The starting design is a 73-residue helical minibinder directed against an FMN-binding domain-containing protein from Bacteroidota. Structures and outcomes alike are computed rather than measured, so every statement about binding is a prediction from a modeled interface.

Target sequence: MKKRYSSIALLLLVATSSVATYSYLPDYLTKKMSRQLTKIFGKEMKYQEVAIGDSLAINHQIFEVKTNDTLSGYSMITRALGCQTGGCDKPNKDTISFEEFFFLTAFDKQKNIKKVRVLEYTSDHGYQIANKGWLKQFERDSTFEVGRNIDGISGATISVKSITKAVNEQIIILRDKH

Starting binder sequence: MRQAISKMENKKLIKTSNELVDYIKDQGKLSPAAKVLLSVLVDELKFRLEYAPESKSIKKAIKRLEKVYKKYN

Folding the sequences together gives this model.
């Protein structure tokens, strides 16, 4: 009787439960973030998630970072869309697909970027954006644009554009919501 | 549910969206469960459209979902 709706049947069942609408962001990413924040802010840092508006919260989490109850900075975990396993740089956009990845941006208390780090990247294309040297390009107060102040990477076009766009969005969200 | 949808390739996401449109039309109403799923699918499709702004198939899926939402909500 429900064979016609095979793609949505389980999703509809899950949607009747109290946990159906939670974030895209897996819980284990907070553990990865915590290790990075310890390196950046020190062992005595503590972090707490802050709420953001529903339209923006889907792909972003924001955390205040404090040392001894004093604000040290901020952290954001962001979901972005990168190159699909098996290919990047496809010219026909209607057939293109994406593979999600997750990254961290740490900010100082003036809301300037301290560090950008990829937390999880599973595609076999575009992983070059995880290079710490390349990510240093974001450690400045700017609006970022591929080909202007952010280097492109051959074979990683979608992922380079994606993380660049996502970092610009993080800055807007953080500065407008705080 | 959001994490399952977030991992879908575009073809599966669009197929799932079209199935939900058909389901809502067959029900003749927008149940609370269907409303939640519709909201999640529209959010994901709009996010992907930012990365593929010329995708006709994503645009069409969004329009279909929003049309049944408007009609039955």
């Amino acid at each position: 009787m429900k064979k016609r709706y095979s793609s949505i049947a389980l999703l509809l069942l899950v949607a009747t439960s109290s946990v159906a609408t939670y974030s895209y962001l897996p819980d284990y990413l907070t553990k990865k973030m915590s290790r990075q924040l310890t390196k950046i802010f020190g062992k005595e840092m503590k972090y707490q998630e802050v709420a953001i508006g529903d339209s923006l919260a889907i792909n972003h989490q924001i955390f205040e970072v404090k040392t001894n109850d004093t604000l040290s900075g901020y952290s954001m975990i962001t979901r972005a869309l990168g190159c699909q396993t098996g290919g990047c740089d496809k010219p026909n956009k209607d057939t293109i697909s994406f593979e999600e990845f997750f990254f961290l941006t740490a900010f100082d208390k003036q809301k300037n970027i301290k560090k950008v780090r990829v937390l999880e990247y599973t595609s076999d294309h575009g992983y070059q954006i995880a290079n710490k040297g390349w990510l240093k390009q974001f450690e400045r107060d700017s609006t970022f644009e591929v080909g202007r102040n952010i280097d492109g990477i051959s074979g990683a076009t979608i992922s380079v554009k994606s993380i660049t766009k996502a970092v610009n969005e993080q800055i807007i969200i953080l500065r407008d919501k705080h | 549910m959001r994490q399952a949808i977030s991992k879908m390739e575009n073809k599966k996401l669009i197929k799932t969206s079209n199935e939900l449109v058909d389901y809502i039309k067959d029900q003749g109403k927008l149940s609370p469960a269907a409303k939640v799923l519709l909201s999640v699918l529209v959010d994901e499709l709009k996010f992907r459209l930012e990365y593929a702004p010329e995708s006709k198939s994503i645009k069409k899926a969004i329009k279909r979902l929003e049309k049944v939402y408007k009609k039955y909500n």

Binder L20, Y23 and L37 lie against a hydrophobic face of the target's N-terminal helix, formed by I8, L11 and L12, with binder E19 hydrogen-bonded near the start of that helix. Binder helix 1 runs past target Y24 and E100. Helix 3 reaches target R79, L81, F98 and K165, and binder residues 55–57 meet target D94. Mutations always refer to the binder.

## Design 1: D26E, L37E

Introduced into the binder, D26E and L37E give a predicted affinity that is compromised. E26 keeps the hydrogen bond to target Y5 but loses the salt bridge to target R4. L37 packs on target I8, L11 and L12, whereas E37 reaches only target A9. A carboxylate probably suits this hydrophobic face poorly.

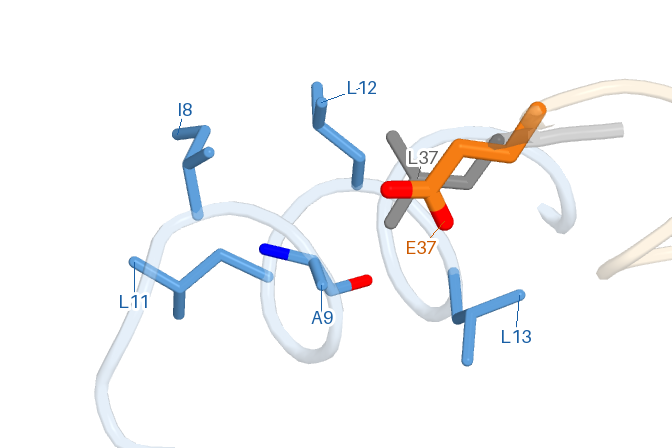
L37E near target I8, A9, L11 and L12, with the old side chain gray, the new one orange and target residues blue. In every panel, a dashed line is a polar contact in that particular model; the text follows the consensus of the predictions, so the two can differ.

## Design 2: K7N, Y51I

Introducing K7N and Y51I is expected to lower binding. Neutral N7 cannot form the salt bridge that K7 makes with target E100. I51 still packs on target L81, F98 and S162 but falls short of target K165. Either loss could contribute.

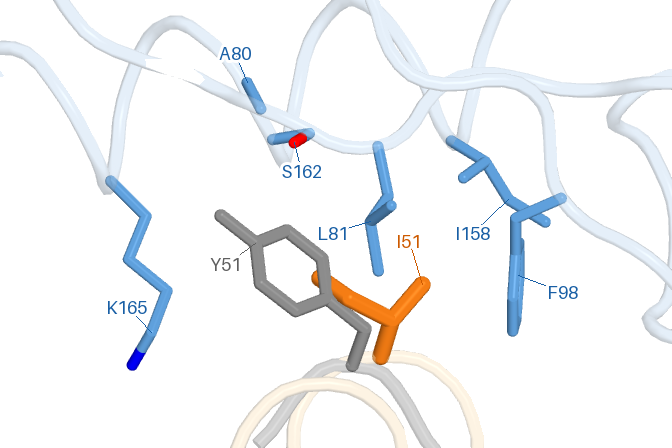
Y51I among target L81, F98, S162 and K165.

## Design 3: K12E, K15Q, E44Q

Consider K12E, K15Q and E44Q. Together they hurt predicted binding badly, and the pose shifts. Both lysines only graze target S7, whereas E44 forms a salt bridge with target R79 and a hydrogen bond with target Y24. Q44 makes neither, so it is the likeliest cause, although it is not tested alone.

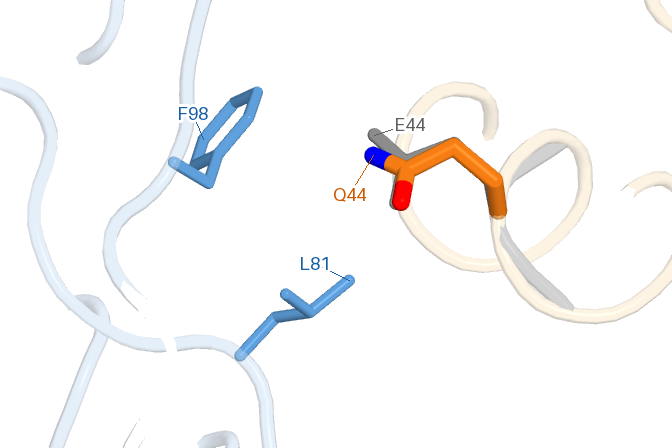
E44Q near target L81 and F98, with the old binder laid onto the new pose.

## Design 4: R2K, N10T, D26K

With R2K, N10T and D26K, modeled affinity is roughly conserved. K2 retains packing on target Y24 but releases target T21–S23. T10 preserves the hydrogen bonds to target I96 and S97 and adds packing on target T95. K26 lets go of target R4 and Y5, suggesting that these contacts are dispensable or offset by gains elsewhere. The starting design remains the best so far.

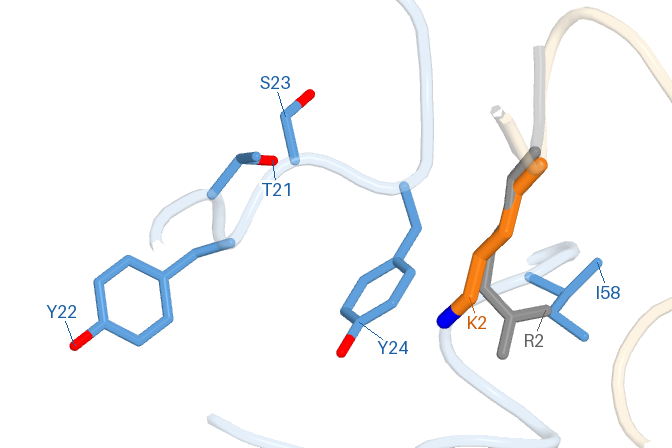
R2K beside target T21, Y22, S23 and Y24.

## Design 5: T16P, Y51R

Introducing T16P and Y51R is predicted to lower binding sharply. The binder has no reliable placement, so new contacts cannot be read. Proline may disrupt helix 2, while arginine would bring a charge to the site where Y51 packs on target L81 and F98.

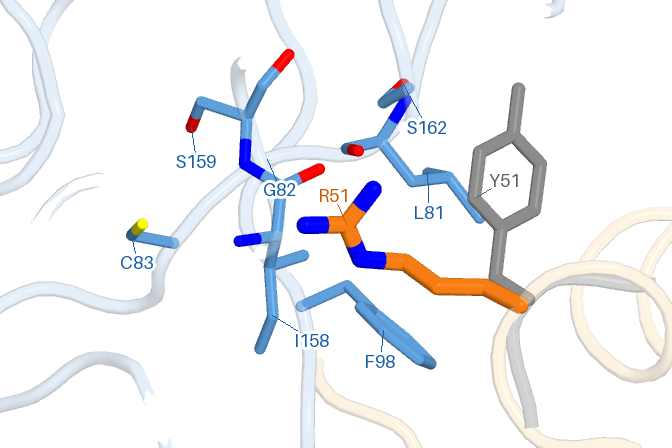
Y51R near target L81, F98 and S162, with the variant laid onto the earlier design's pose.

## Design 6: E9N, A52F

Take E9N and A52F. They hurt computed binding. N9 loses the hydrogen bond from E9 to target Q84. F52 keeps the alanine's contact with target F98 and adds target P91, but binder N10 loses its hold on target S97. The larger ring may gain packing at a cost to its neighbors.

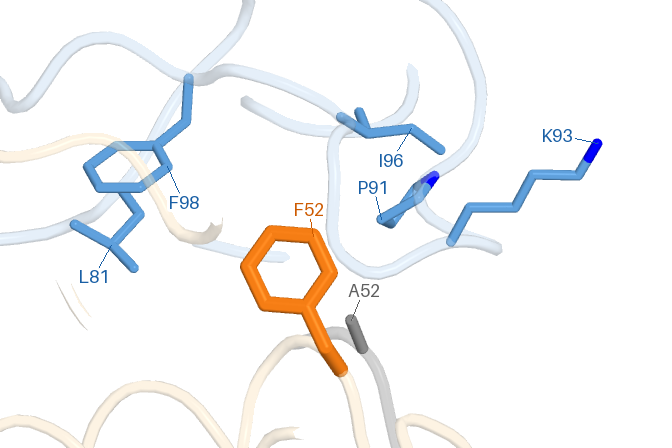
A52F near target P91, I96 and F98.

## Design 7: L37A, V40D

Introduced together, L37A and V40D give a reduced predicted affinity. A37 only brushes target L12, giving up the leucine's packing on the target helix. V40 scarcely reaches target Y24, and D40 has no lasting contact. As in design 1, lost hydrophobic packing at position 37 is a plausible cause.

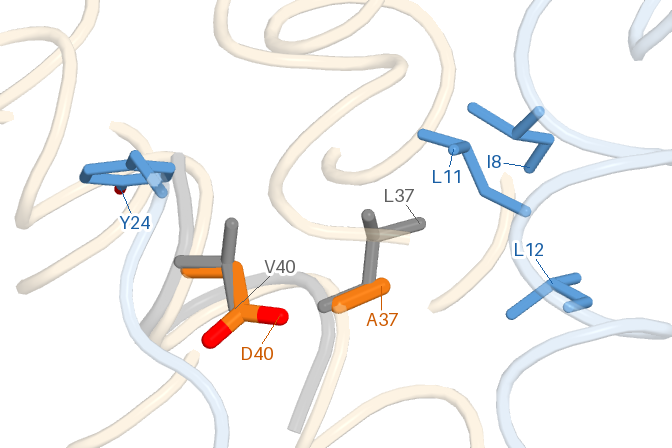
L37A and V40D with target I8, L11, L12 and Y24.

## Design 8: S6N, E9M

Introducing S6N and E9M is expected to raise binding. N6 gives up the serine's contacts with target Y24 and E100, but keeps the backbone hydrogen bond to target R79 and now packs on it. M9 trades the hydrogen bond to target Q84 for packing on target S97, F98 and E99. Methionine's flexible, nonpolar chain may cover this surface in a way that N9 in design 6 does not. Both mutations are carried forward in the best design so far.

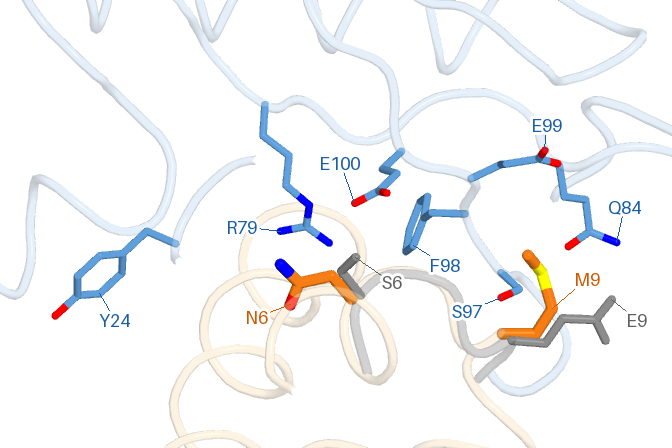
S6N and E9M with target R79, Q84, S97, F98 and E100.

## Design 9: K7Y, E19S, L37S

Consider K7Y, E19S and L37S. They greatly weaken predicted binding relative to design 8. Y7 packs on target E100 without the salt bridge. S19 appears too short to reproduce the hydrogen bonds from E19 to the side chain and backbone of target S7. Small, polar S37 packs only on target L11. All three losses may matter.

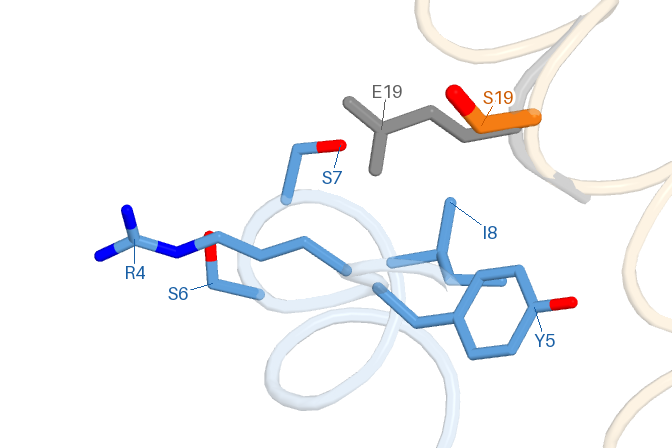
E19S beside target Y5, S6, S7 and I8.

## Design 10: R2A, Q3P, K56R

With R2A, Q3P and K56R, modeled affinity is severely compromised. Position 2 leaves target Y24, and position 3 moves from target P26 to target L10 and L11. R56 loses the backbone hydrogen bond to target D94. The binder's N-terminus seems to be displaced, perhaps because proline alters the start of helix 1.

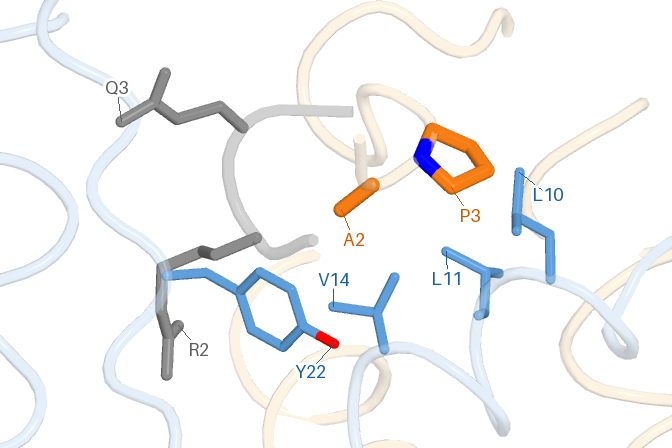
Q3P and R2A near target L10, L11 and V14, with the old binder laid onto the new pose.

## Design 11: T16H, D26I, F47L

Introducing T16H, D26I and F47L is predicted to lower binding steeply. No dependable pose emerges, leaving only the old contacts as a guide. Histidine may crowd the target helix that T16 just touches, and I26 lacks a side-chain partner for the hydrogen bond to target Y5. Leucine may not replace the broad packing of F47 on target N59, R79 and L81.

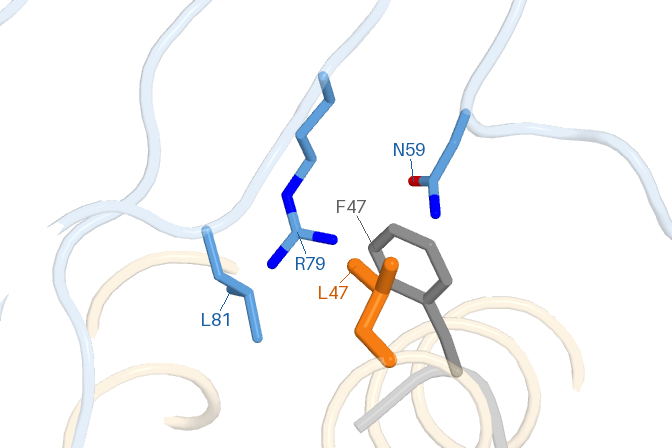
F47L with target N59, R79 and L81.

## Design 12: R2N, E50F

Take R2N and E50F. They hurt computed binding considerably. N2 still packs on target Y24. F50 packs on target K165 and E169 and hydrogen-bonds to K165 through its backbone, but lacks the salt bridge that E50 makes with that lysine. The charge pair may be worth more than the added packing, although the contacts do not fully explain so large a drop.

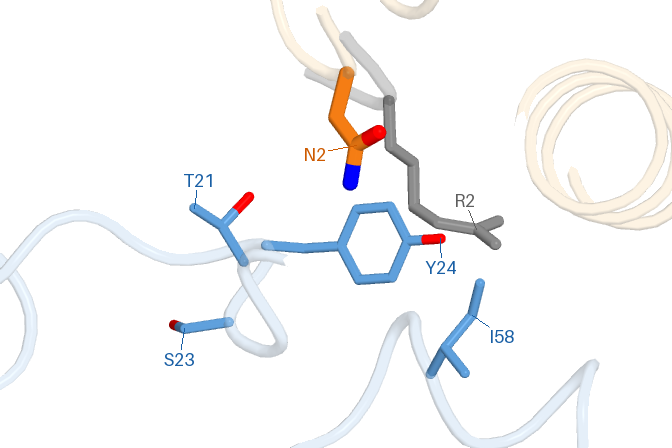
R2N beside target S23, Y24 and I58.

## Design 13: K7Y, T16M

Introduced into the binder, K7Y and T16M give a much weaker predicted affinity. Y7 again forfeits the salt bridge to target E100. M16 packs on target S7, I8 and L11, which T16 only skims, yet binder R2, Q3 and N10 lose packing elsewhere. Extra bulk at position 16 may unsettle the overall fit.

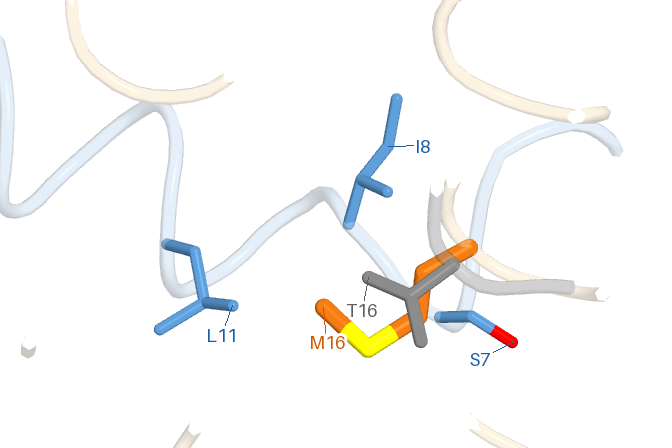
T16M with target S7, I8 and L11.

## Design 14: A34F, E50Y, E54Y

Introducing A34F, E50Y and E54Y is expected to lower binding. F34 gains packing on target M1 and L12, while binder Y23 and V36 lose contacts with the same target helix. Y50 packs on target K165 and Y54 on target N92, replacing salt bridges to target K165 and K93. The rings apparently do not compensate for those charge pairs.

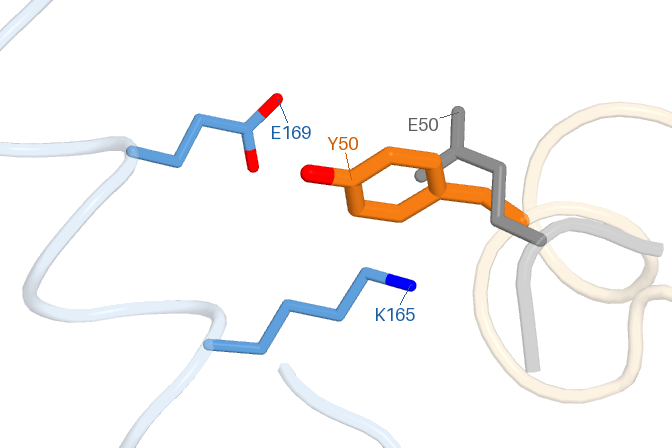
E50Y beside target K165 and E169.

## Design 15: N10T, D43H, S55H

Consider N10T, D43H and S55H. They help predicted binding relative to design 8. T10 exchanges the hydrogen bond to target I96 for another to target S97, and H43 packs on target I58 as D43 does. Whereas S55 hardly reaches the target, H55 packs on target D94 and I96 and hydrogen-bonds to their backbones. This is the clearest structural gain, but its contribution is not isolated. All three mutations are kept.

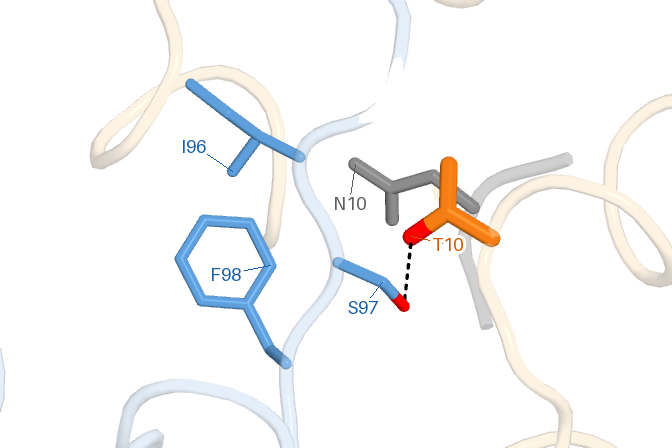
N10T with target I96, S97 and F98.

## What the target favors

Design 15 is the best overall, carrying S6N, E9M, N10T, D43H and S55H. Its interface is modeled with confidence, and it is predicted to bind better than the starting design. In this model, binder M9 packs on target Q84.

Final binder sequence: MRQAINKMMTKKLIKTSNELVDYIKDQGKLSPAAKVLLSVLVHELKFRLEYAPEHKSIKKAIKRLEKVYKKYN

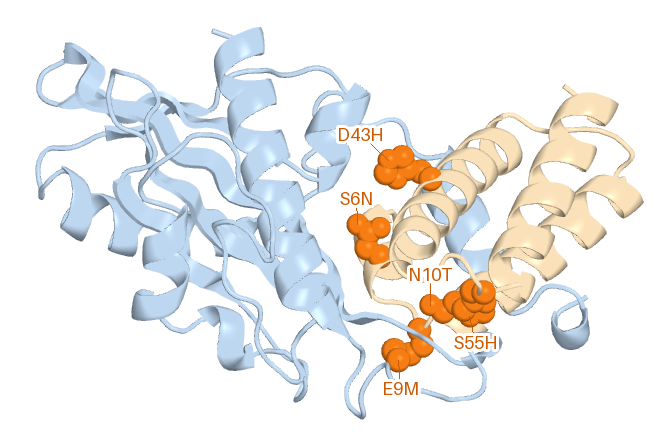
The whole final complex, with the target pale blue, the binder pale orange and side chains that differ from the start as orange spheres.

Because mutations come in groups, each positional preference is an inference. The predictions favor a hydrophobic leucine at binder position 37 against target I8, L11 and L12, and aromatic F47 and Y51 over target L81 and its neighbors. They also favor keeping binder K7, E44 and E50 paired with target E100, R79 and K165, respectively, and binder E19 hydrogen-bonded to the start of the target's N-terminal helix.

The predicted gains come with binder N6 against target R79, nonpolar M9 beside it, and T10 and H55 hydrogen-bonded along target D94–S97. The predictions disfavor proline within the binder's helices, bulky residues at position 16, small or charged residues at position 37, and trading salt bridges for aromatic packing.